Client: The target is an SIS domain-containing protein from Pediococcus: MGPIAQFLTQANLPKYRQKISTVAQLFLKAHTRLFLGMGSSSSLAQYGARVLSNYGFFSLAIMDPYQPQPIEGRDYTKTLIMFLSVSGESDAILRQANYYRQDGATTVAVTANHLSTLAQVCDHCLAYDIPEKKVGTLDFTSQVPVVYVLEQIGQWCGELMKDTKVSHQG

The starting minibinder is: HQAEEAKEQLEEMMEIMERAFKFDMKYLQEMMEEAEESDNPEIAEEVNKYLEEFEEEQEEFEEFMKEMQEALEEAEEEDH

Predicted structure:
């Protein structure tokens, strides 16, 4: 059984489904929804923002992982930010995760390494077990698990939105 | 019965995974173009090897999903 099939088996276990459900509920409640990835994960950040926005959950991808933060900080207590990092060890991503977390954001890691620094410092983690594959600076690690997770979050948000709209509008 | 709902969930999962594999293929093709622009034949060779591995993994995944689908059909048959 290959790594993708192993991931899919893991992702359908109750424990993992609960993590996805929890993250989807956080997306529903957030006022600001951000995605940040670097290199190969930057396109996935844009994809995630598009998926959530298509369900009516306006989201944005941050394109610059070195974006400066104010010295005085910002109030991110109503912000959810998802960090997409295969290794979970990118210095730029880790700095941003620390900034957002210190200023009150809810932080979510999506990474191939549940033992990574990113997985440990974020409030939530959706890890997948895919072996890293790199050639020099090029990262060829499969992004199939990330696409699946983003799509599942969107679907859960869409289902939760139906219930919320009926309750609030009805 | 629950078996029919499981089949629908499996079909939906397969559609998501098809989109996911398309995303990877597009990404790998862009990486190949970057490797060719770098004029580094060793990188291009490694990328081609990786494309072959990706196609093999996609075939293995399709076989895995087919087996899951067959197992659900057998369970449904015995359960009715």
């Amino acid at each position: 059984m290959g790594p993708i099939a192993q991931f899919l088996t893991q992702a359908n276990l109750p424990k993992y489904r609960q993590k996805i459900s929890t993250v989807a509920q956080l997306f529903l409640k957030a006022h600001t929804r951000l995605f940040l990835g670097m290199g190969s994960s930057s396109s996935l950040a844009q994809y995630g923002a598009r998926v959530l926005s298509n369900y009516g959950f306006f989201s944005l991808a941050i394109m610059d992982p070195y974006q400066p933060q104010p010295i005085e900080g910002r109030d991110y207590t109503k912000t959810l930010i998802m960090f997409l990092s295969v290794s979970g060890e990118s210095d730029a991503i880790l700095r941003q995760a620390n900034y957002y977390r210190q200023d009150g954001a809810t932080t979510v890691a999506v990474t191939a390494n549940h033992l990574s620094t990113l997985a440990q410092v974020c409030d939530h983690c959706l890890a997948y077990d895919i072996p890293e594959k790199k050639v020099g600076t090029l990262d060829f690690t499969s992004q199939v698990p990330v696409v699946y997770v983003l799509e599942q979050i969107g679907q859960w948000c869409g289902e939760l939105m139906k219930d919320t709209k009926v309750s609030h509008q009805g | 019965h629950q078996a029919e709902e499981a089949k629908e969930q499996l079909e939906e999962m397969m559609e998501i995974m098809e989109r996911a594999f398309k995303f990877d293929m597009k990404y790998l093709q862009e990486m190949m173009e970057e490797a060719e622009e770098s004029d580094n034949p060793e990188i291009a060779e490694e990328v081609n090897k990786y494309l072959e591995e990706f196609e093999e993994e996609q075939e293995e995944f399709e076989e895995f999903m087919k087996e899951m689908q067959e197992a659900l059909e057998e369970a449904e048959e015995e359960d009715h």

Consultant: All structures and binding effects here are model predictions, and experiments might show otherwise.

Client: The first step puts lysine in place of the binder's Met17, which lies against target Leu8, Val144 and Tyr148, and histidine in place of Glu60, which grazes target Gly2. Is predicted affinity enhanced?

Consultant: No, greatly diminished, and no reliable pose emerges. Burying a charge in that hydrophobic patch is a likely cause, though His60 may contribute. The starting design remains the parent sequence, the best so far.

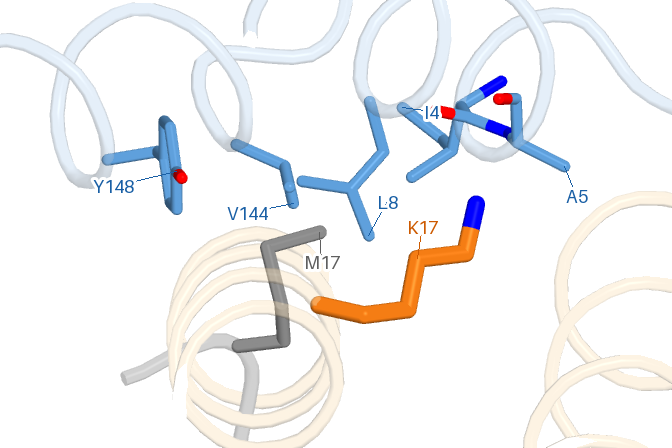
Lysine in place of Met17, overlaid on the earlier pose near target Leu8, Val144 and Tyr148, with the old side chain gray, the new one orange and target residues blue. These views use one predicted model apiece and draw its polar contacts as dashes; only those that persist from model to model count as bonds in the text.

Client: Arginine in place of binder Glu12, which brushes target Gln155: good idea or bad?

Consultant: Neither, really. Predicted binding holds steady, so the parent stays. Arg12 rests against Gln155 and forms a salt bridge with target Glu159, but exposed charge pairs often gain little over contact with water.

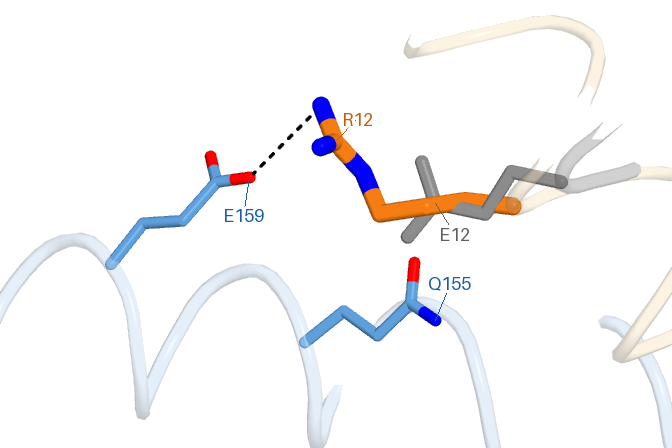
Arginine in place of Glu12, with target Gln155 and Glu159.

Client: Next come lysine in place of binder Asp24, alanine in place of Ile43 and glutamine in place of Glu60. Asp24 hydrogen-bonds to target Ser142 and the Gln143 backbone, Ile43 contacts target Val135, and Glu60 skims Gly2. Do they weaken the predicted interaction?

Consultant: Yes, they weaken it, leaving no dependable pose. Lysine cannot accept hydrogen bonds as aspartate does, which may matter, but the three effects are inseparable. None is kept.

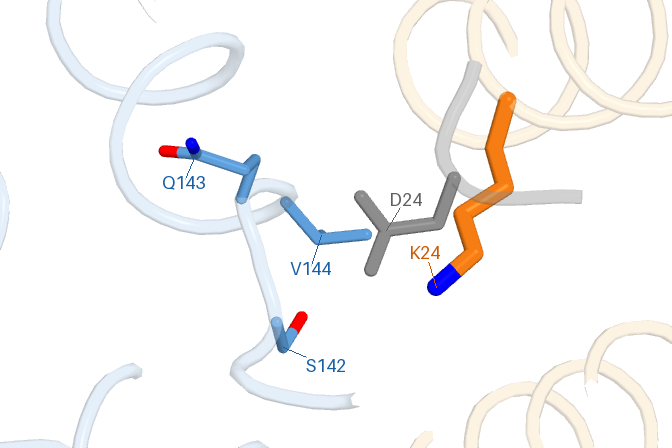
Lysine in place of Asp24, with target Ser142, Gln143 and Val144.

Client: True or false: tryptophan in place of binder Met68, which has no lasting target contact, would outperform the parent sequence.

Consultant: True, it is predicted to bind better and becomes the new parent. Trp68, on the second helix, reaches target Leu8 and Asn12. Its broad ring probably covers surface that methionine leaves open.

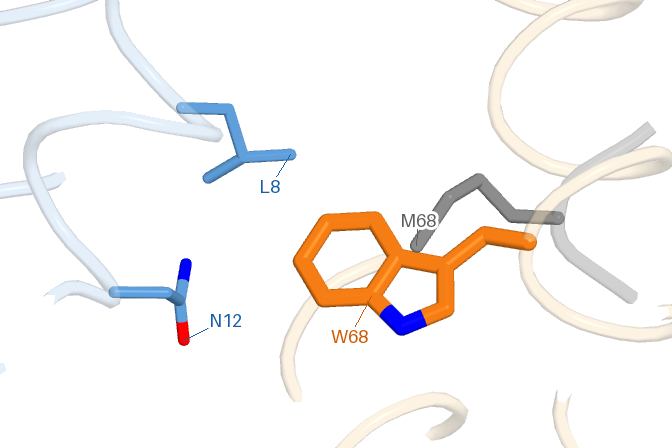
Tryptophan in place of Met68, with target Leu8 and Asn12.

Client: Binder Ile43 now only grazes target Leu138, while Glu57 contacts target Ile4 and hydrogen-bonds to its backbone. How would you characterise valine in place of Ile43 with glutamine in place of Glu57?

Consultant: The predicted bound state is destabilised, so the parent stands. Val43 meets target Val135 and Gln57 meets Pro3, but the hydrogen bond disappears, and binder Phe61 leaves target Ile4 and Ala5. A negative charge may suit the exposed backbone NH groups where that target helix begins.

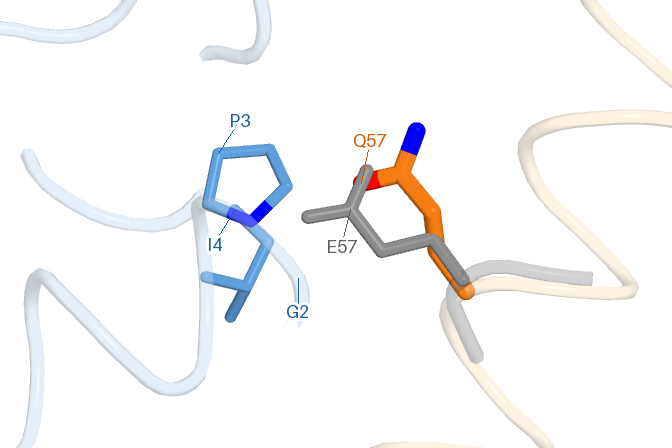
Glutamine in place of Glu57, with target Gly2, Pro3 and Ile4.

Client: Take methionine in place of binder Phe23, which touches target Ser43, Leu44 and Val147, and histidine in place of Phe64, which touches target Ala5. Is predicted affinity intact?

Consultant: No, it drops, and both are discarded. Met23 keeps Val147 and finds target Tyr47 but loses Ser43 and Leu44, while His64 makes no stable contact. Reduced hydrophobic coverage at either site could be responsible.

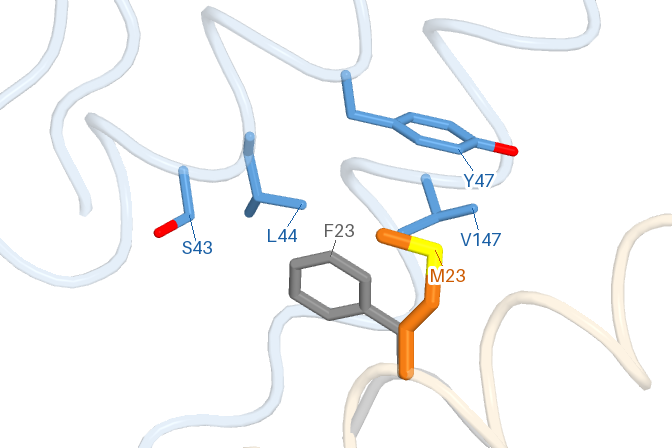
Methionine in place of Phe23, with target Ser43, Leu44, Tyr47 and Val147.

Client: Now the binder gets tyrosine in place of Ala20, valine in place of Met31 and methionine in place of Phe64. The old residues contact target Val144 and Val147, Leu138 and Phe140, and Ala5, respectively. Is predicted affinity enhanced?

Consultant: No, sharply diminished, with no trustworthy pose, so the parent is unchanged. Tyrosine may be too bulky for alanine's space, though this step cannot single it out.

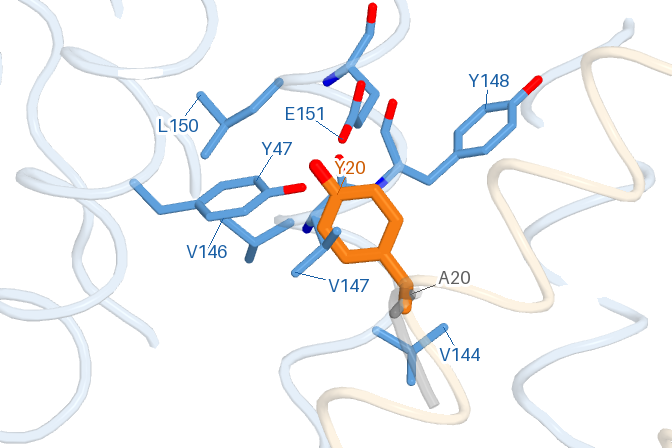
Tyrosine in place of Ala20, overlaid on the earlier pose near target Tyr47, Val144, Val147 and Tyr148.

Client: Valine alone in place of binder Ala20, against those same target valines: good idea or bad?

Consultant: Bad idea; predicted binding drops steeply, no convincing pose remains, and Ala20 stays. The helices probably approach too closely here for even a modestly larger, branched side chain.

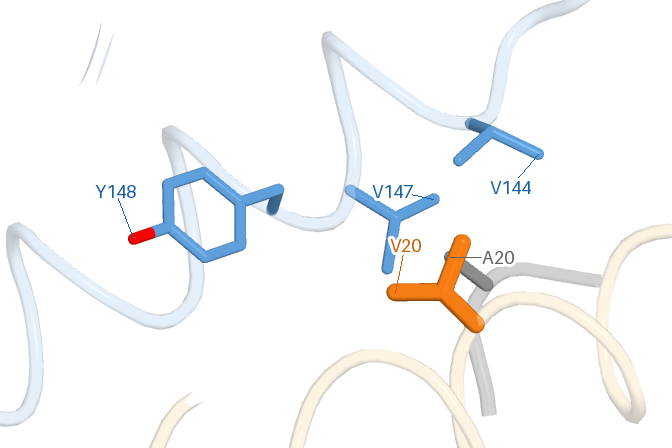
Valine in place of Ala20, with target Val144, Val147 and Tyr148.

Client: Consider phenylalanine in place of binder Gln9, phenylalanine in place of Leu28 and valine in place of Phe61. On the target, Gln9 brushes Arg17, Leu28 contacts Phe140, and Phe61 covers Ile4, Ala5 and Leu8. Does the predicted interaction weaken?

Consultant: No, it tightens, and all three enter the parent sequence. Phe9 meets target Asn12, Phe28 lies against Phe140, and Val61 keeps Ile4 and Ala5, although it and binder Trp68 lose Leu8. The added aromatic surface may help, but no single substitution can take the credit.

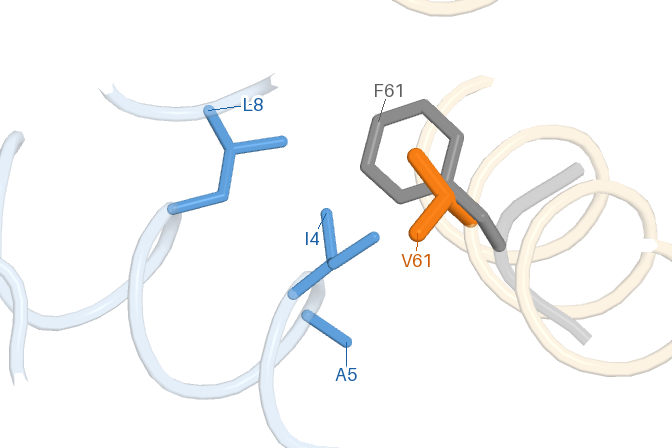
Valine in place of Phe61, with target Ile4, Ala5 and Leu8.

Client: Binder Ala35 skims target Leu138, and Glu46 rests on target Val135. True or false: phenylalanine in place of Ala35 with glutamine in place of Glu46 would outperform the parent.

Consultant: False, they are predicted to tie, so neither is adopted. Phe35 finds no lasting partner, and Gln46 still touches Val135, a contact that probably needs no charge.

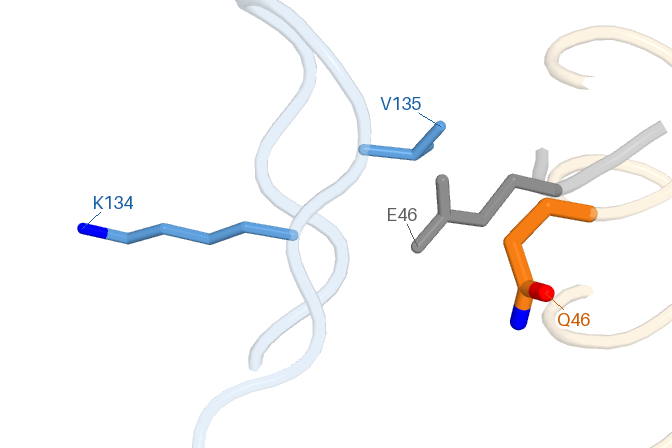
Glutamine in place of Glu46, with target Lys134 and Val135.

Client: What about glutamate in place of binder Asp24, phenylalanine in place of Ala35 and alanine in place of Glu57? On the target, Asp24 bonds to Ser142 and Gln143, Ala35 skims Leu138, and Glu57 contacts Gly2, Pro3 and Ile4, bonding to the Ile4 backbone.

Consultant: The modelled bound state is destabilised, and the parent stays. Glu24 keeps the hydrogen bonds and adds one to the target Val144 backbone, and Phe35 reaches Leu138, but Ala57 only grazes Ile4. Losing Glu57's contacts is a plausible cause, though the longer Glu24 could also shift the fit.

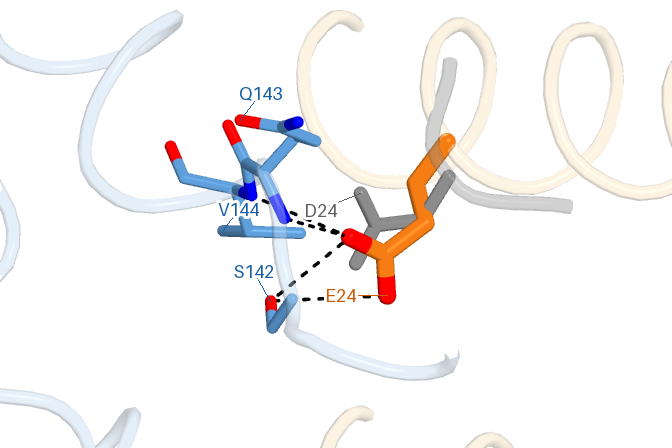
Glutamate in place of Asp24, with target Ser142, Gln143 and Val144.

Client: Binder Ile43 and Glu46 both touch target Val135. Do valine in place of Ile43 and tyrosine in place of Glu46 leave predicted affinity intact?

Consultant: Yes, intact but no higher, so the parent holds. Both new residues keep Val135, suggesting a tolerant edge. That also points toward Gln57 in the earlier loss involving Val43, although the parent has since changed.

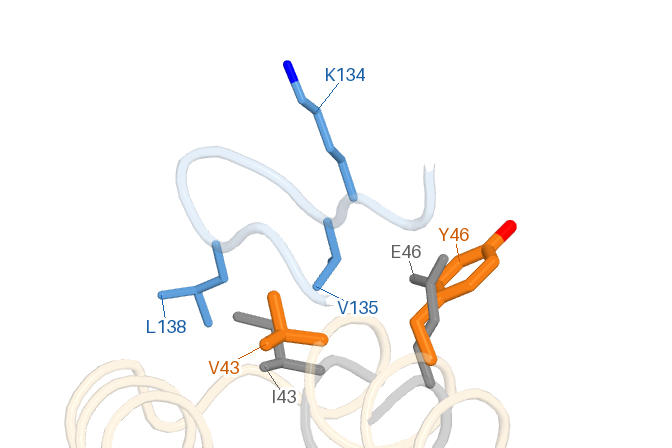
Valine in place of Ile43 and tyrosine in place of Glu46, with target Lys134, Val135 and Leu138.

Client: Binder Tyr50 spans target Lys133, Lys134, Val135 and Phe140. Does isoleucine in place of Tyr50 enhance predicted affinity?

Consultant: No, it is comparable, and Tyr50 stays. Ile50 retains only Phe140, while binder Phe28 gains target Thr141. The tyrosine's other loop contacts apparently add little, or are compensated.

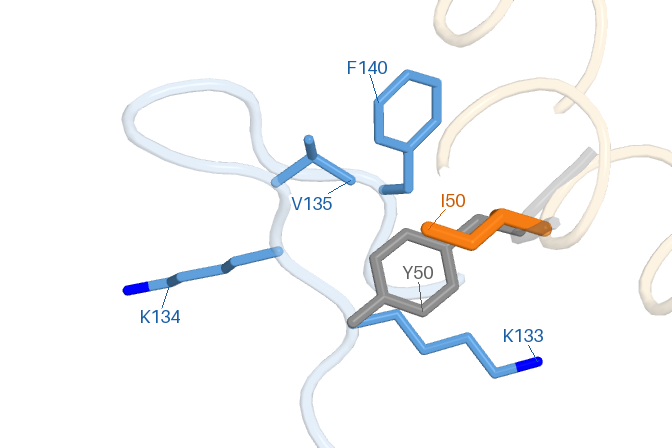
Isoleucine in place of Tyr50, with target Lys133, Lys134, Val135 and Phe140.

Client: Leucine in place of binder Phe21, which contacts target Ile4 and Val144, plus aspartate in place of Glu57, which holds target Gly2, Pro3 and Ile4: good idea or bad?

Consultant: Bad idea; predicted binding falls heavily, and neither is kept. Leu21 retains only Val144, and Asp57 trades its contacts for a salt bridge with target Lys133. Both smaller residues abandon Ile4, which probably explains the loss and suggests that charge alone is insufficient at position 57.

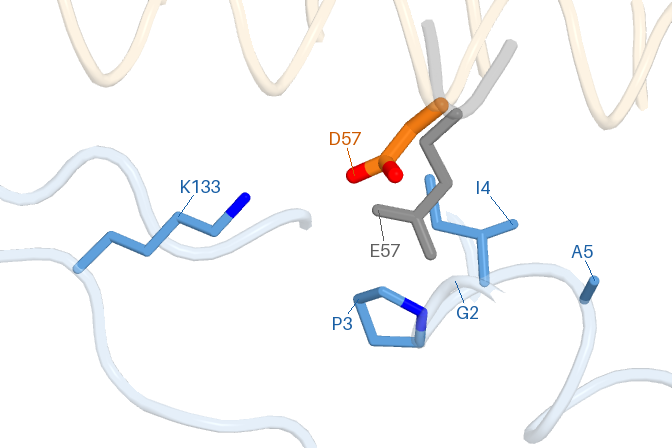
Aspartate in place of Glu57, with target Gly2, Pro3, Ile4 and Lys133.

Client: Binder Val61 touches target Ile4 and Ala5, and Phe64 now touches target Leu8. Do threonine in place of Val61 and leucine in place of Phe64 weaken the predicted interaction?

Consultant: No, it tightens, making this the parent sequence. Both touch the target only lightly, Thr61 at Ile4, Ala5 and Leu8, and Leu64 at Met1, Ala5 and Thr9. Elsewhere, binder Phe54 gains target Ile4 and Glu57 pairs with target Lys133. The helix may settle better, but the new residues' own contacts do not explain the gain.

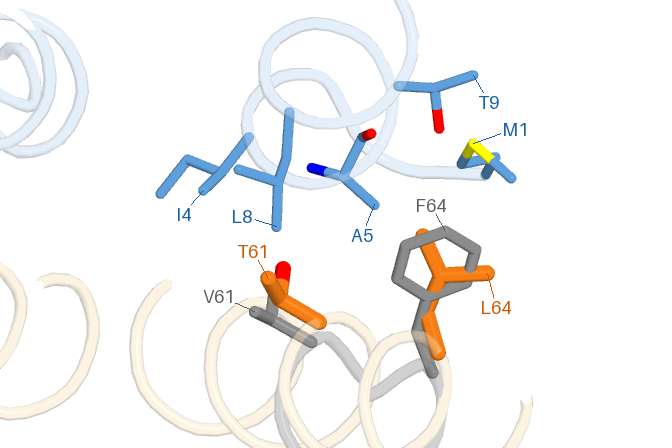
Threonine in place of Val61 and leucine in place of Phe64, with target Met1, Ile4, Ala5, Leu8 and Thr9.

Client: Take histidine in place of binder Glu12, methionine in place of Val47 and valine in place of Glu57. On the target, Glu12 brushes Gln155, Val47 contacts Val135 and Phe140, and Glu57 engages Pro3, Ile4 and Lys133. True or false: this would outperform the parent.

Consultant: False, it is predicted to underperform badly, with no credible pose, and is dropped. Val57 cannot form the salt bridge and Met47 may crowd the target loop, but the cause is unresolved.

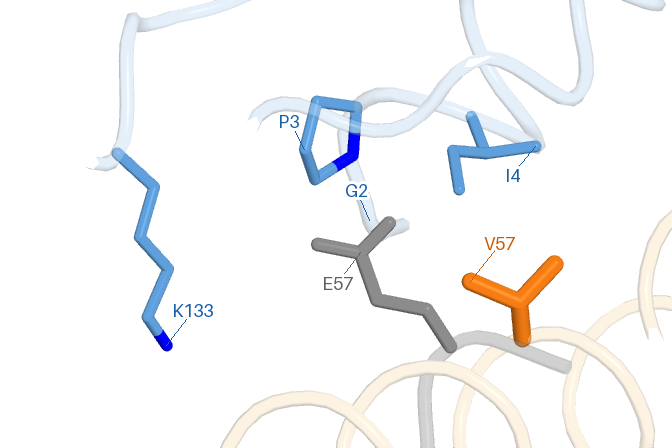
Valine in place of Glu57, with target Gly2, Pro3, Ile4 and Lys133.

Client: Binder Met13 contacts target Leu8 and Tyr148, and Phe21 contacts target Ile4 and Val144. How would you characterise isoleucine in place of Met13 with valine in place of Phe21?

Consultant: The predicted bound state is destabilised, so the parent stands. Ile13 keeps only Tyr148, and Val21 merely brushes Val144. These shorter, branched side chains probably leave the hydrophobic patch underfilled.

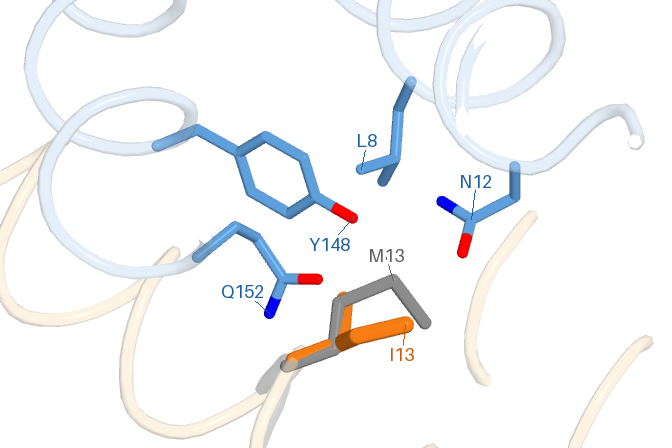
Isoleucine in place of Met13, with target Leu8, Asn12, Tyr148 and Gln152.

Client: Which design comes out best overall?

Consultant: The one carrying Phe9, Phe28, Thr61, Leu64 and Trp68, which has a confidently modelled interface and is predicted to bind far better than the start: HQAEEAKEFLEEMMEIMERAFKFDMKYFQEMMEEAEESDNPEIAEEVNKYLEEFEEEQEETEELMKEWQEALEEAEEEDH

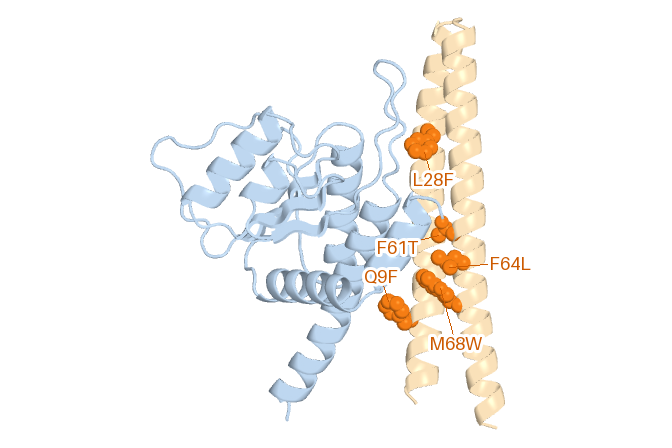
The final complex, with the target pale blue, the binder pale orange and side chains that differ from the start as orange spheres.

Client: So what does this target want from a binder?

Consultant: The predictions favor hydrophobic coverage of target Ile4, Leu8, Val144, Val147 and Tyr148. The binder's first helix supplies it through long or aromatic side chains, Met13, Ile16, Met17, Phe21 and Phe23, around a small Ala20. Binder Trp68 extends the coverage, while Phe28, Met31, Val47 and Tyr50 gather around target Phe140.

They also favor keeping binder Asp24 for hydrogen bonds to target Ser142 and Gln143, and Glu57 beside target Pro3, Ile4 and Lys133. Every variant replacing either fares worse, though always with other substitutions present. Binder positions 12, 35, 43, 46 and 50 tolerate some change, and moderate side chains suit 61 and 64. The predictions argue most directly against added bulk at position 20 and, less certainly, against a charge at 17 or smaller residues at 13, 21 and 23.